Q: The target is a DUF1905 domain-containing protein from Actinomycetes: MEEKKFTAKLETTADDGAWTYITWPESAEFFGTRKSVKVAGTIDGQEFKTSFLPMGGGVHMLPVKAAILSAIDKKAGDTVEVHLKERL

The starting nanobody, numbered sequentially along its chain, is: QVQLVETGGGLVQPGGSLKLSCAASGSISRVLIMGWYRQAPGKQRELVATMDMSGLIESEDSVKGRFTISRDNAKNTVYLQMNSLKPEDTAVYYCNAAIFRRRLRSYWGQGTQVTVSS

Folding the sequences together gives this model.
Amino acid sequence: MEEKKFTAKLETTADDGAWTYITWPESAEFFGTRKSVKVAGTIDGQEFKTSFLPMGGGVHMLPVKAAILSAIDKKAGDTVEVHLKERL
Amino acid sequence: QVQLVETGGGLVQPGGSLKLSCAASGSISRVLIMGWYRQAPGKQRELVATMDMSGLIESEDSVKGRFTISRDNAKNTVYLQMNSLKPEDTAVYYCNAAIFRRRLRSYWGQGTQVTVSS
């Protein structure tokens, strides 16, 4: 997989704030699939391994762990740089 | 419009086992992540284990090797097999699901009590 950098805004679940995530409107075109994609990369330099999960319409979401949010001192509404390094 | 129903809690002796189940029902669309949280008296609710729709698992270090999460995607049901239970596992266990319909929403069950004592 070609490496990719993009910026995204941190979002949260509307009712309870239980999940923080990003969305990527170009994701299905980039990955060539509308199925889940396991990836490794960084968010503001913090390493992660997780899945882009399909939301429909060619868009995936990527959940962001609390440990990463704490390490970068950011929350929903803030912008992050995502660096995708490897499709797993 | 979405309901999560937990079952399988109860009283068990240390070293025992329980299996929790949580079924999502109602207006269900894409269930992206399901999992289990717990809250002991006087403590904040904490993650136990989650499984996303790709099968990727996250779990709390203190339960690794003892608890196993699994999903039946056709039934929108998540399970938690709890082995080698300790008094420290005593808590109300809550099911959570992240479900996309028009927006991503988080849903919680009412909780099931797990008590580990002699």

A: All structures and outcomes here are computed predictions, untested by experiment.

Q: Binder S29 has no stable contact, S54 hydrogen-bonds to target S51, and E58 salt-bridges target K65. How does S29G/S54A/E58D alter the interaction?

A: The predicted interaction is enhanced, and this mutant becomes the reference. A54 rests against target K38 and forms a backbone hydrogen bond with it, D58 keeps the salt bridge, and G29 stays unengaged. The K38 contact may help, though no substitution is tested alone.

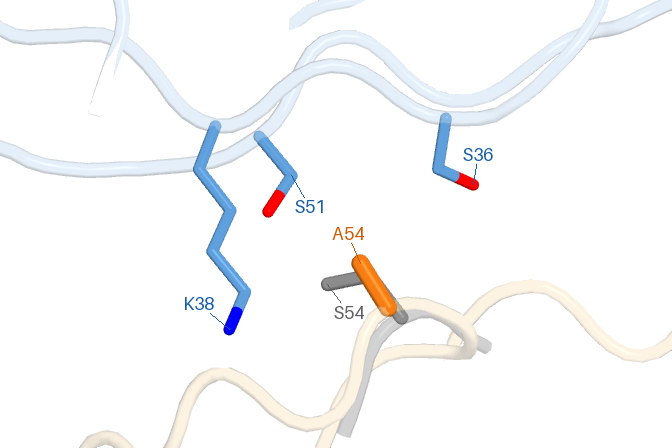
S54A near target S36, K38 and S51, with the old side chain gray, the new orange and target residues blue. In every panel, a dashed line is a polar contact in that particular model; a bond that most other predictions lack is treated as absent in the text.

Q: Binder R105 salt-bridges target D15, while S106 touches target T13 and hydrogen-bonds to D16. Judge R105S/S106V: does binding drop?

A: Yes, predicted binding drops sharply. V106 touches target T13 and W19, but both bonds to the acidic loop disappear, which probably explains the loss.

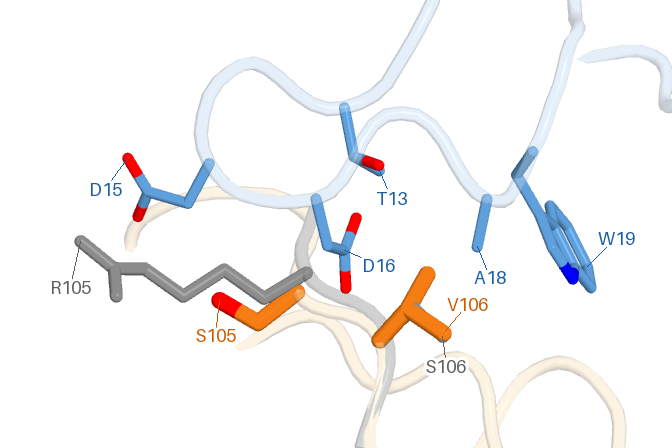
R105S/S106V near target T13, D15, D16 and W19.

Q: Binder L32 lies against target L53 and M61, and I33 against target W19, L53 and P63. Does L32I/I33L gain affinity?

A: No, predicted affinity falls greatly. The partners are unchanged, so contacts don't explain it. This hydrophobic patch may be sensitive to where a side chain branches.

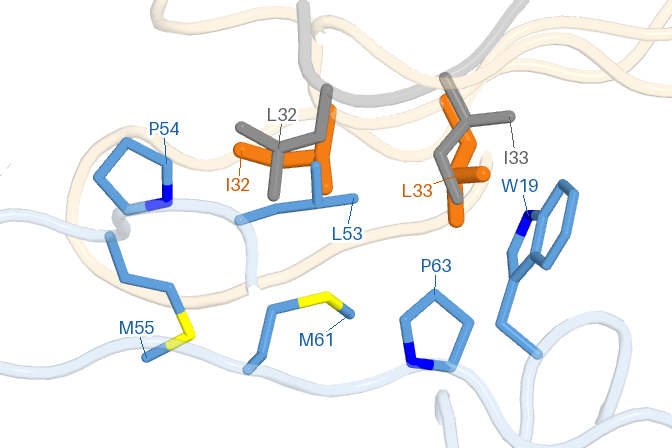
L32I/I33L near target W19, L53, M61 and P63.

Q: L32I/F100W changes that leucine and binder F100, which touches target M55. Does binding go down?

A: Yes, it is predicted to go far down. Both positions keep their partners, but binder A54 loses target K38. L32I, shared with the previous mutant, is a suspect.

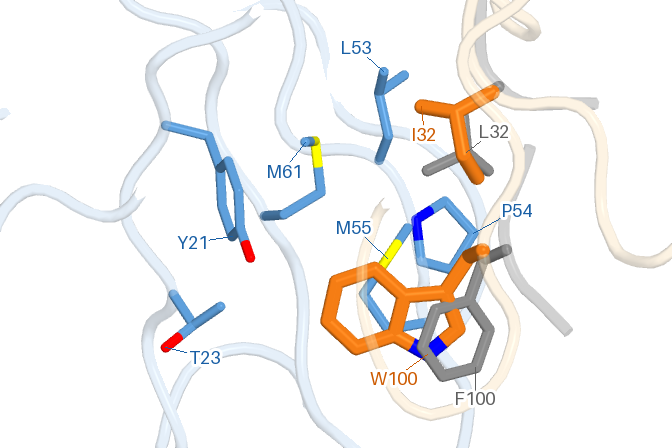
L32I/F100W near target L53, M55 and M61.

Q: Binder R30 hydrogen-bonds to the backbone of target P54, and L104 touches target T13 and Y21. Does R30Y/L104F damage the interface?

A: Yes, modelled binding suffers badly. F104 adds target W19 and M61, but Y30 only grazes target P54 and G56. The lost hydrogen bond may outweigh the extra packing.

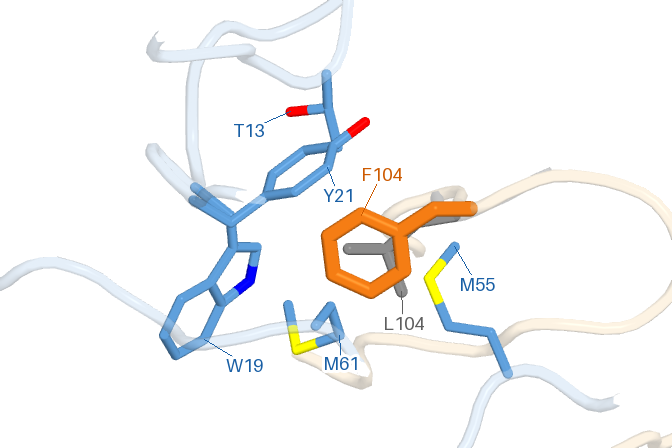
L104F near target T13, W19, Y21 and M61.

Q: Binder I33 spans target W19, L53 and P63, and D58 pairs with target K65. Gain, loss or no change from I33S/D58E?

A: A large predicted loss. S33 keeps only W19, and E58 touches K65 without a salt bridge. Serine is probably too small and polar for this patch.

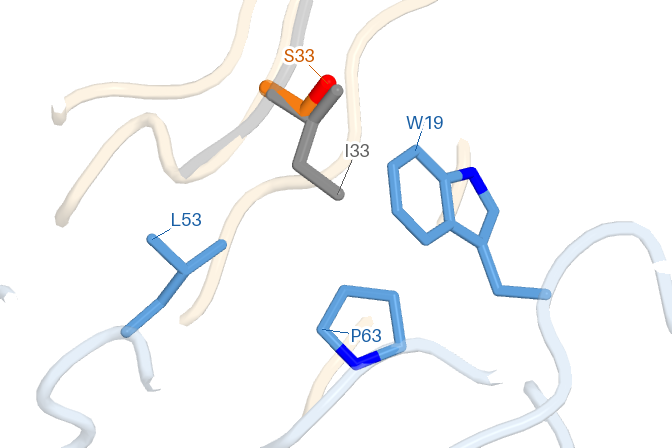
I33S near target W19, L53 and P63.

Q: Binder L32 touches target L53 and M61, L56 target T50, and A98 target W19. How does L32F/L56H/A98Y alter the interaction?

A: The predicted interaction is greatly diminished. No reliable pose emerges, so the new contacts are unknown. The added rings may crowd the interface.

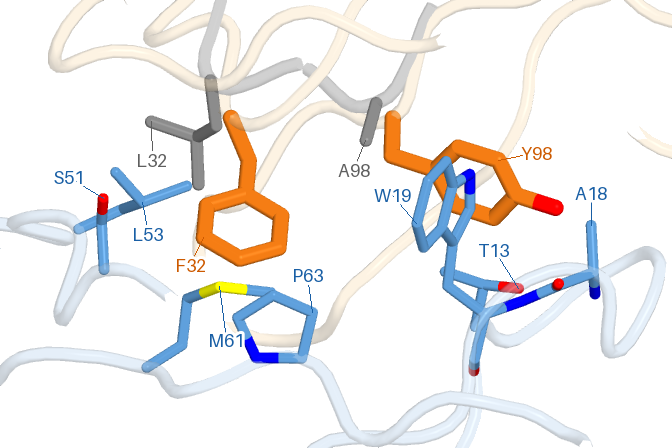
L32F/A98Y laid onto the reference pose, near target W19, L53 and M61.

Q: Binder M53 lies against target L53 and P54, and F100 against target M55. Judge M53D/F100I: does binding drop?

A: No, predicted binding climbs, making this the reference. D53 hydrogen-bonds to target S36, and I100 keeps M55. Aspartate plausibly suits the serine hydroxyl, while isoleucine preserves hydrophobic packing. Either could drive the gain.

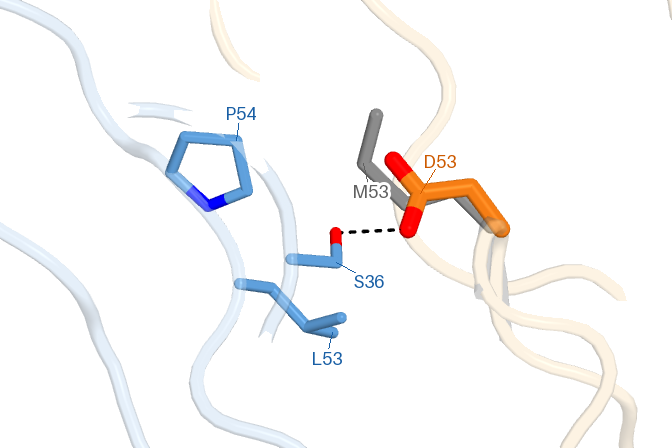
M53D near target S36, L53 and P54.

Q: Binder L56 touches target T50, D58 pairs with target K65, and S106 bonds to target D16. Does L56H/D58E/S106K gain affinity?

A: No, computed affinity is much reduced, and the pose shifts. H56 meets target K38, K106 meets target W19, and E58 disengages. Losing the polar anchors probably contributes.

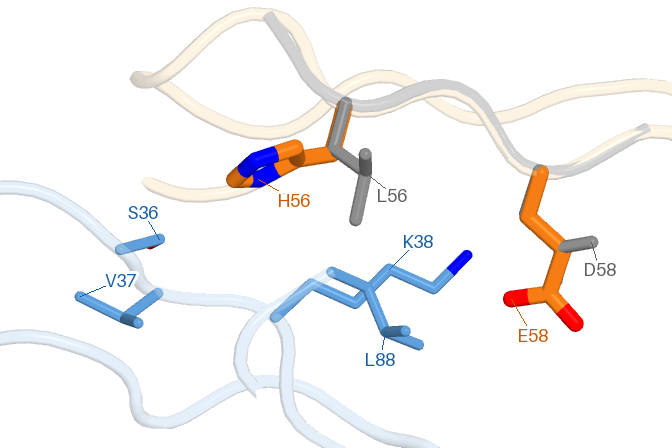
L56H/D58E near target S36, V37 and K38, with the old binder laid onto the new pose.

Q: Binder D52 hydrogen-bonds to target S51, D58 pairs with target K65, and I100 touches target M55. After D52M/D58Q/I100L, does binding go down?

A: Yes, steeply, in the prediction. M52 touches target S51 and L53 without the hydrogen bond, Q58 merely brushes K65, and L100 keeps M55. Packing seems a poor replacement for the carboxylates' bonds.

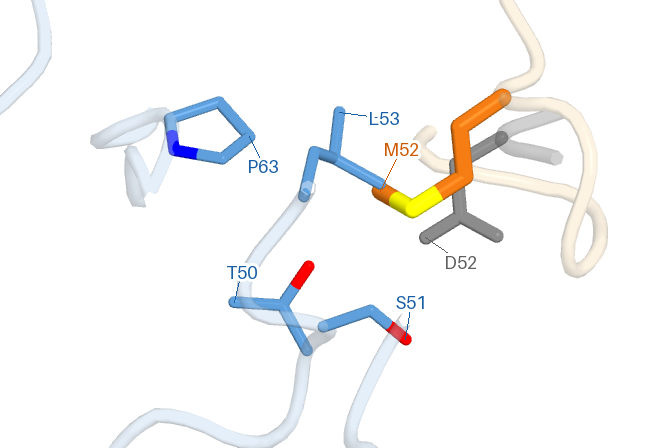
D52M near target T50, S51 and L53.

Q: Binder D52 and N96 hydrogen-bond to target S51 and W19, respectively. Does D52I/N96Y damage the interface?

A: Yes, binding is expected to suffer greatly. I52 meets target S51 and L53, and Y96 target A18 and W19, but neither hydrogen bond survives. Binder I33 also loses target L53 and P63, perhaps displaced by the added bulk.

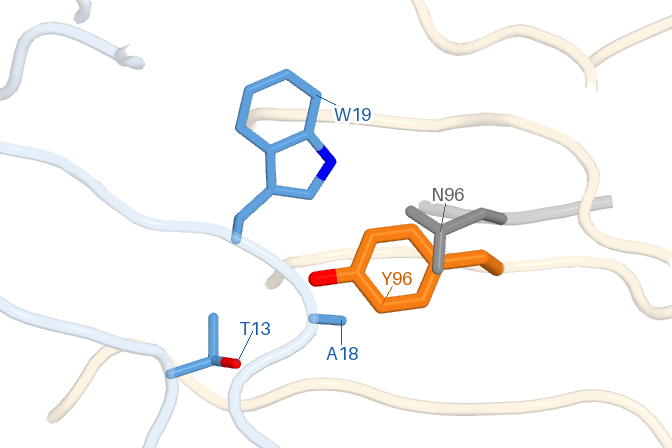
N96Y near target T13, A18 and W19.

Q: Binder D58 pairs with target K65, and S106 bonds to target D16. Gain, loss or no change from D58N/S106I?

A: A heavy predicted loss. Neutral N58 touches K65 but cannot form a salt bridge, and I106, lacking a hydroxyl, rests on target W19. The missing bonds are the likely cause.

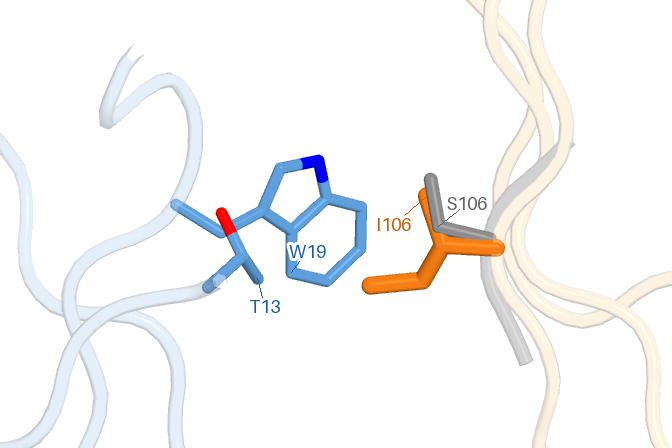
S106I near target T13 and W19, with the old binder laid onto the new pose.

Q: Binder L32 touches target L53, and L104 target T13 and Y21. How does L32F/L104Y alter the interaction?

A: The modelled interaction is severely diminished, with no dependable pose to read contacts from. Aromatic rings may fit poorly in place of these leucines.

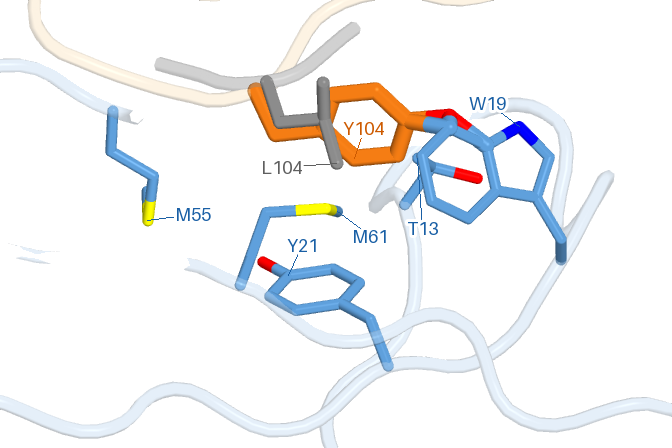
L104Y near target T13, W19 and Y21.

Q: Binder L32 touches target L53, and binder T50 touches target W19. Judge L32F/T50S: does binding drop?

A: Yes, predicted binding drops sharply. F32 reaches target L53 and P54, but S50 loses W19 and binder I33 loses target P63. The ring may disturb its neighbour, and threonine's methyl may be missed.

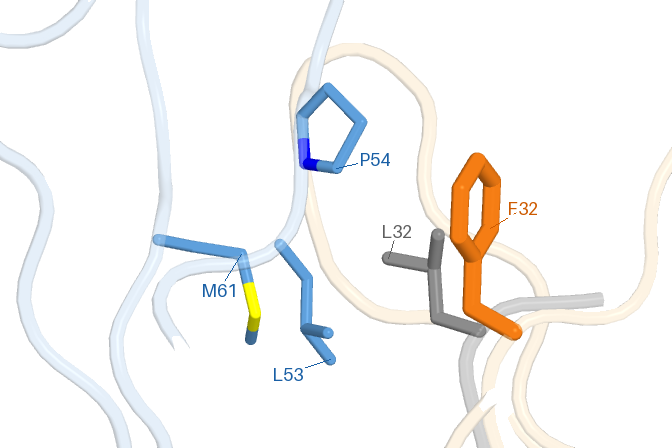
L32F near target L53, P54 and M61.

Q: Binder A54 touches target K38, I100 target M55, and L104 target T13 and Y21. Does A54V/I100R/L104F gain affinity?

A: No, predicted affinity is reduced. V54 adds target S36, R100 hydrogen-bonds to the M55 backbone, and F104 adds target W19, M55 and M61. However, binder I33 loses target P63 and S106 loses target T13, so larger side chains may compromise the fit elsewhere.

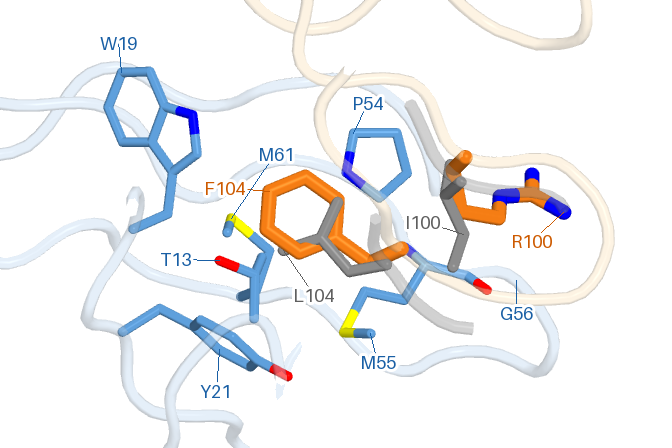
I100R/L104F near target W19, Y21, M55 and M61.

Q: Binder I33 spans target W19, L53 and P63, and D53 bonds to target S36. After I33V/D53Y, does binding go down?

A: Yes, predicted binding goes far down, and the pose is uncertain. Valine may underfill the patch, or tyrosine may be too bulky beside S36.

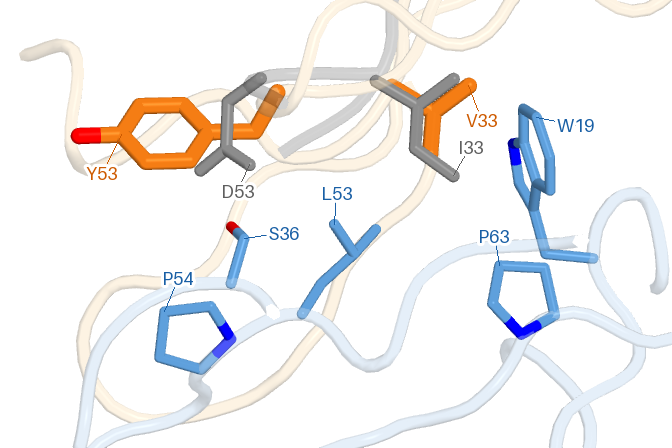
I33V/D53Y near target W19, S36, L53 and P63.

Q: Binder L56 touches target T50, and A98 target W19. Does L56M/A98L damage the interface?

A: No, predicted binding benefits, and this becomes the reference. M56 extends across target K38, K49 and T50, while L98 stays on W19. Flexible methionine may follow the strands better, and leucine may cover more of the tryptophan, but their effects aren't separated.

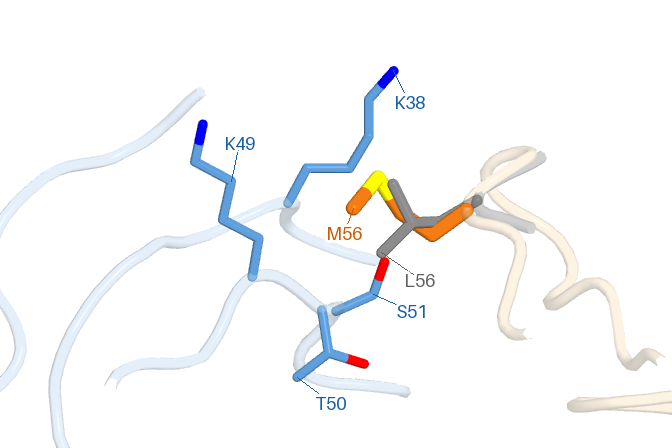
L56M near target K38, K49 and T50.

Q: Binder L32 now touches target L53 and M61, and D58 pairs with target K65. Gain, loss or no change from L32I/D58I?

A: A large computed loss. I32 keeps only L53, and uncharged I58 simply leans on K65. Poorer packing and the broken salt bridge could both contribute.

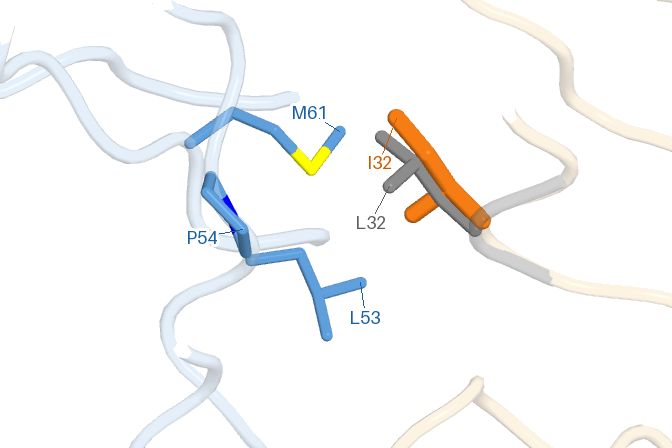
L32I near target L53, P54 and M61.

Q: Binder L32 and I33 cover target W19, L53, M61 and P63, and R103 salt-bridges target D15. How does L32V/I33A/R103Y alter the interaction?

A: The predicted interaction is strongly diminished. V32 keeps only L53, A33 only W19, and Y103 has no lasting contact. The smaller side chains probably leave gaps, compounding the lost charge pair.

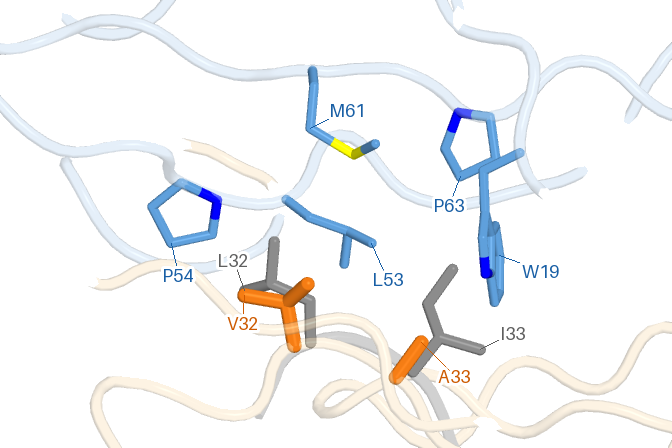
L32V/I33A near target W19, L53, M61 and P63.

Q: Which design is best overall?

A: The one carrying S29G/M53D/S54A/L56M/E58D/A98L/F100I, predicted to bind far better than the start, with a confidently modelled interface: QVQLVETGGGLVQPGGSLKLSCAASGSIGRVLIMGWYRQAPGKQRELVATMDDAGMIDSEDSVKGRFTISRDNAKNTVYLQMNSLKPEDTAVYYCNALIIRRRLRSYWGQGTQVTVSS

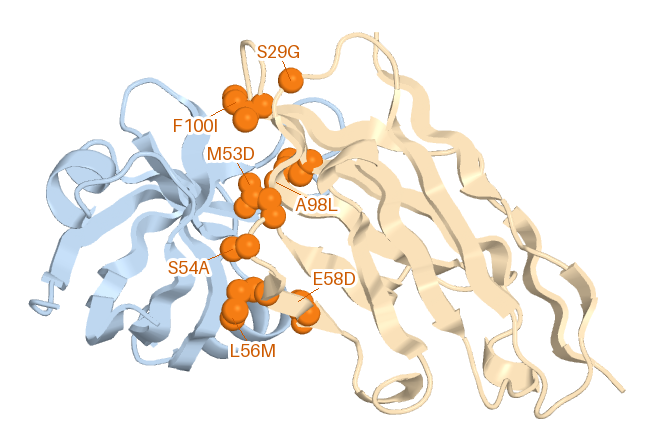
The final complex, with the target pale blue, the binder pale orange and substituted side chains as orange spheres.

Q: What does this target want from a binder?

A: The predictions favor a closely fitted aliphatic core: binder L32 and I33 on target W19, L53, M61 and P63, with L98 on target W19, I100 on target M55 and L104 on target Y21. Beside target K38, they favor the binder's small A54 and flexible M56.

Around that core, they favor matched polar partners. Binder aspartates 52, 53 and 58 meet target S51, S36 and K65, respectively. Binder R103 and R105 pair with target D15, S106 and W108 hydrogen-bond to target D16, and N96 bonds to target W19.

They disfavor reshaping binder positions 32 and 33, placing aromatics at 104, and trading polar bonds for extra packing. Since every mutant combines substitutions, these preferences for individual positions remain inferences.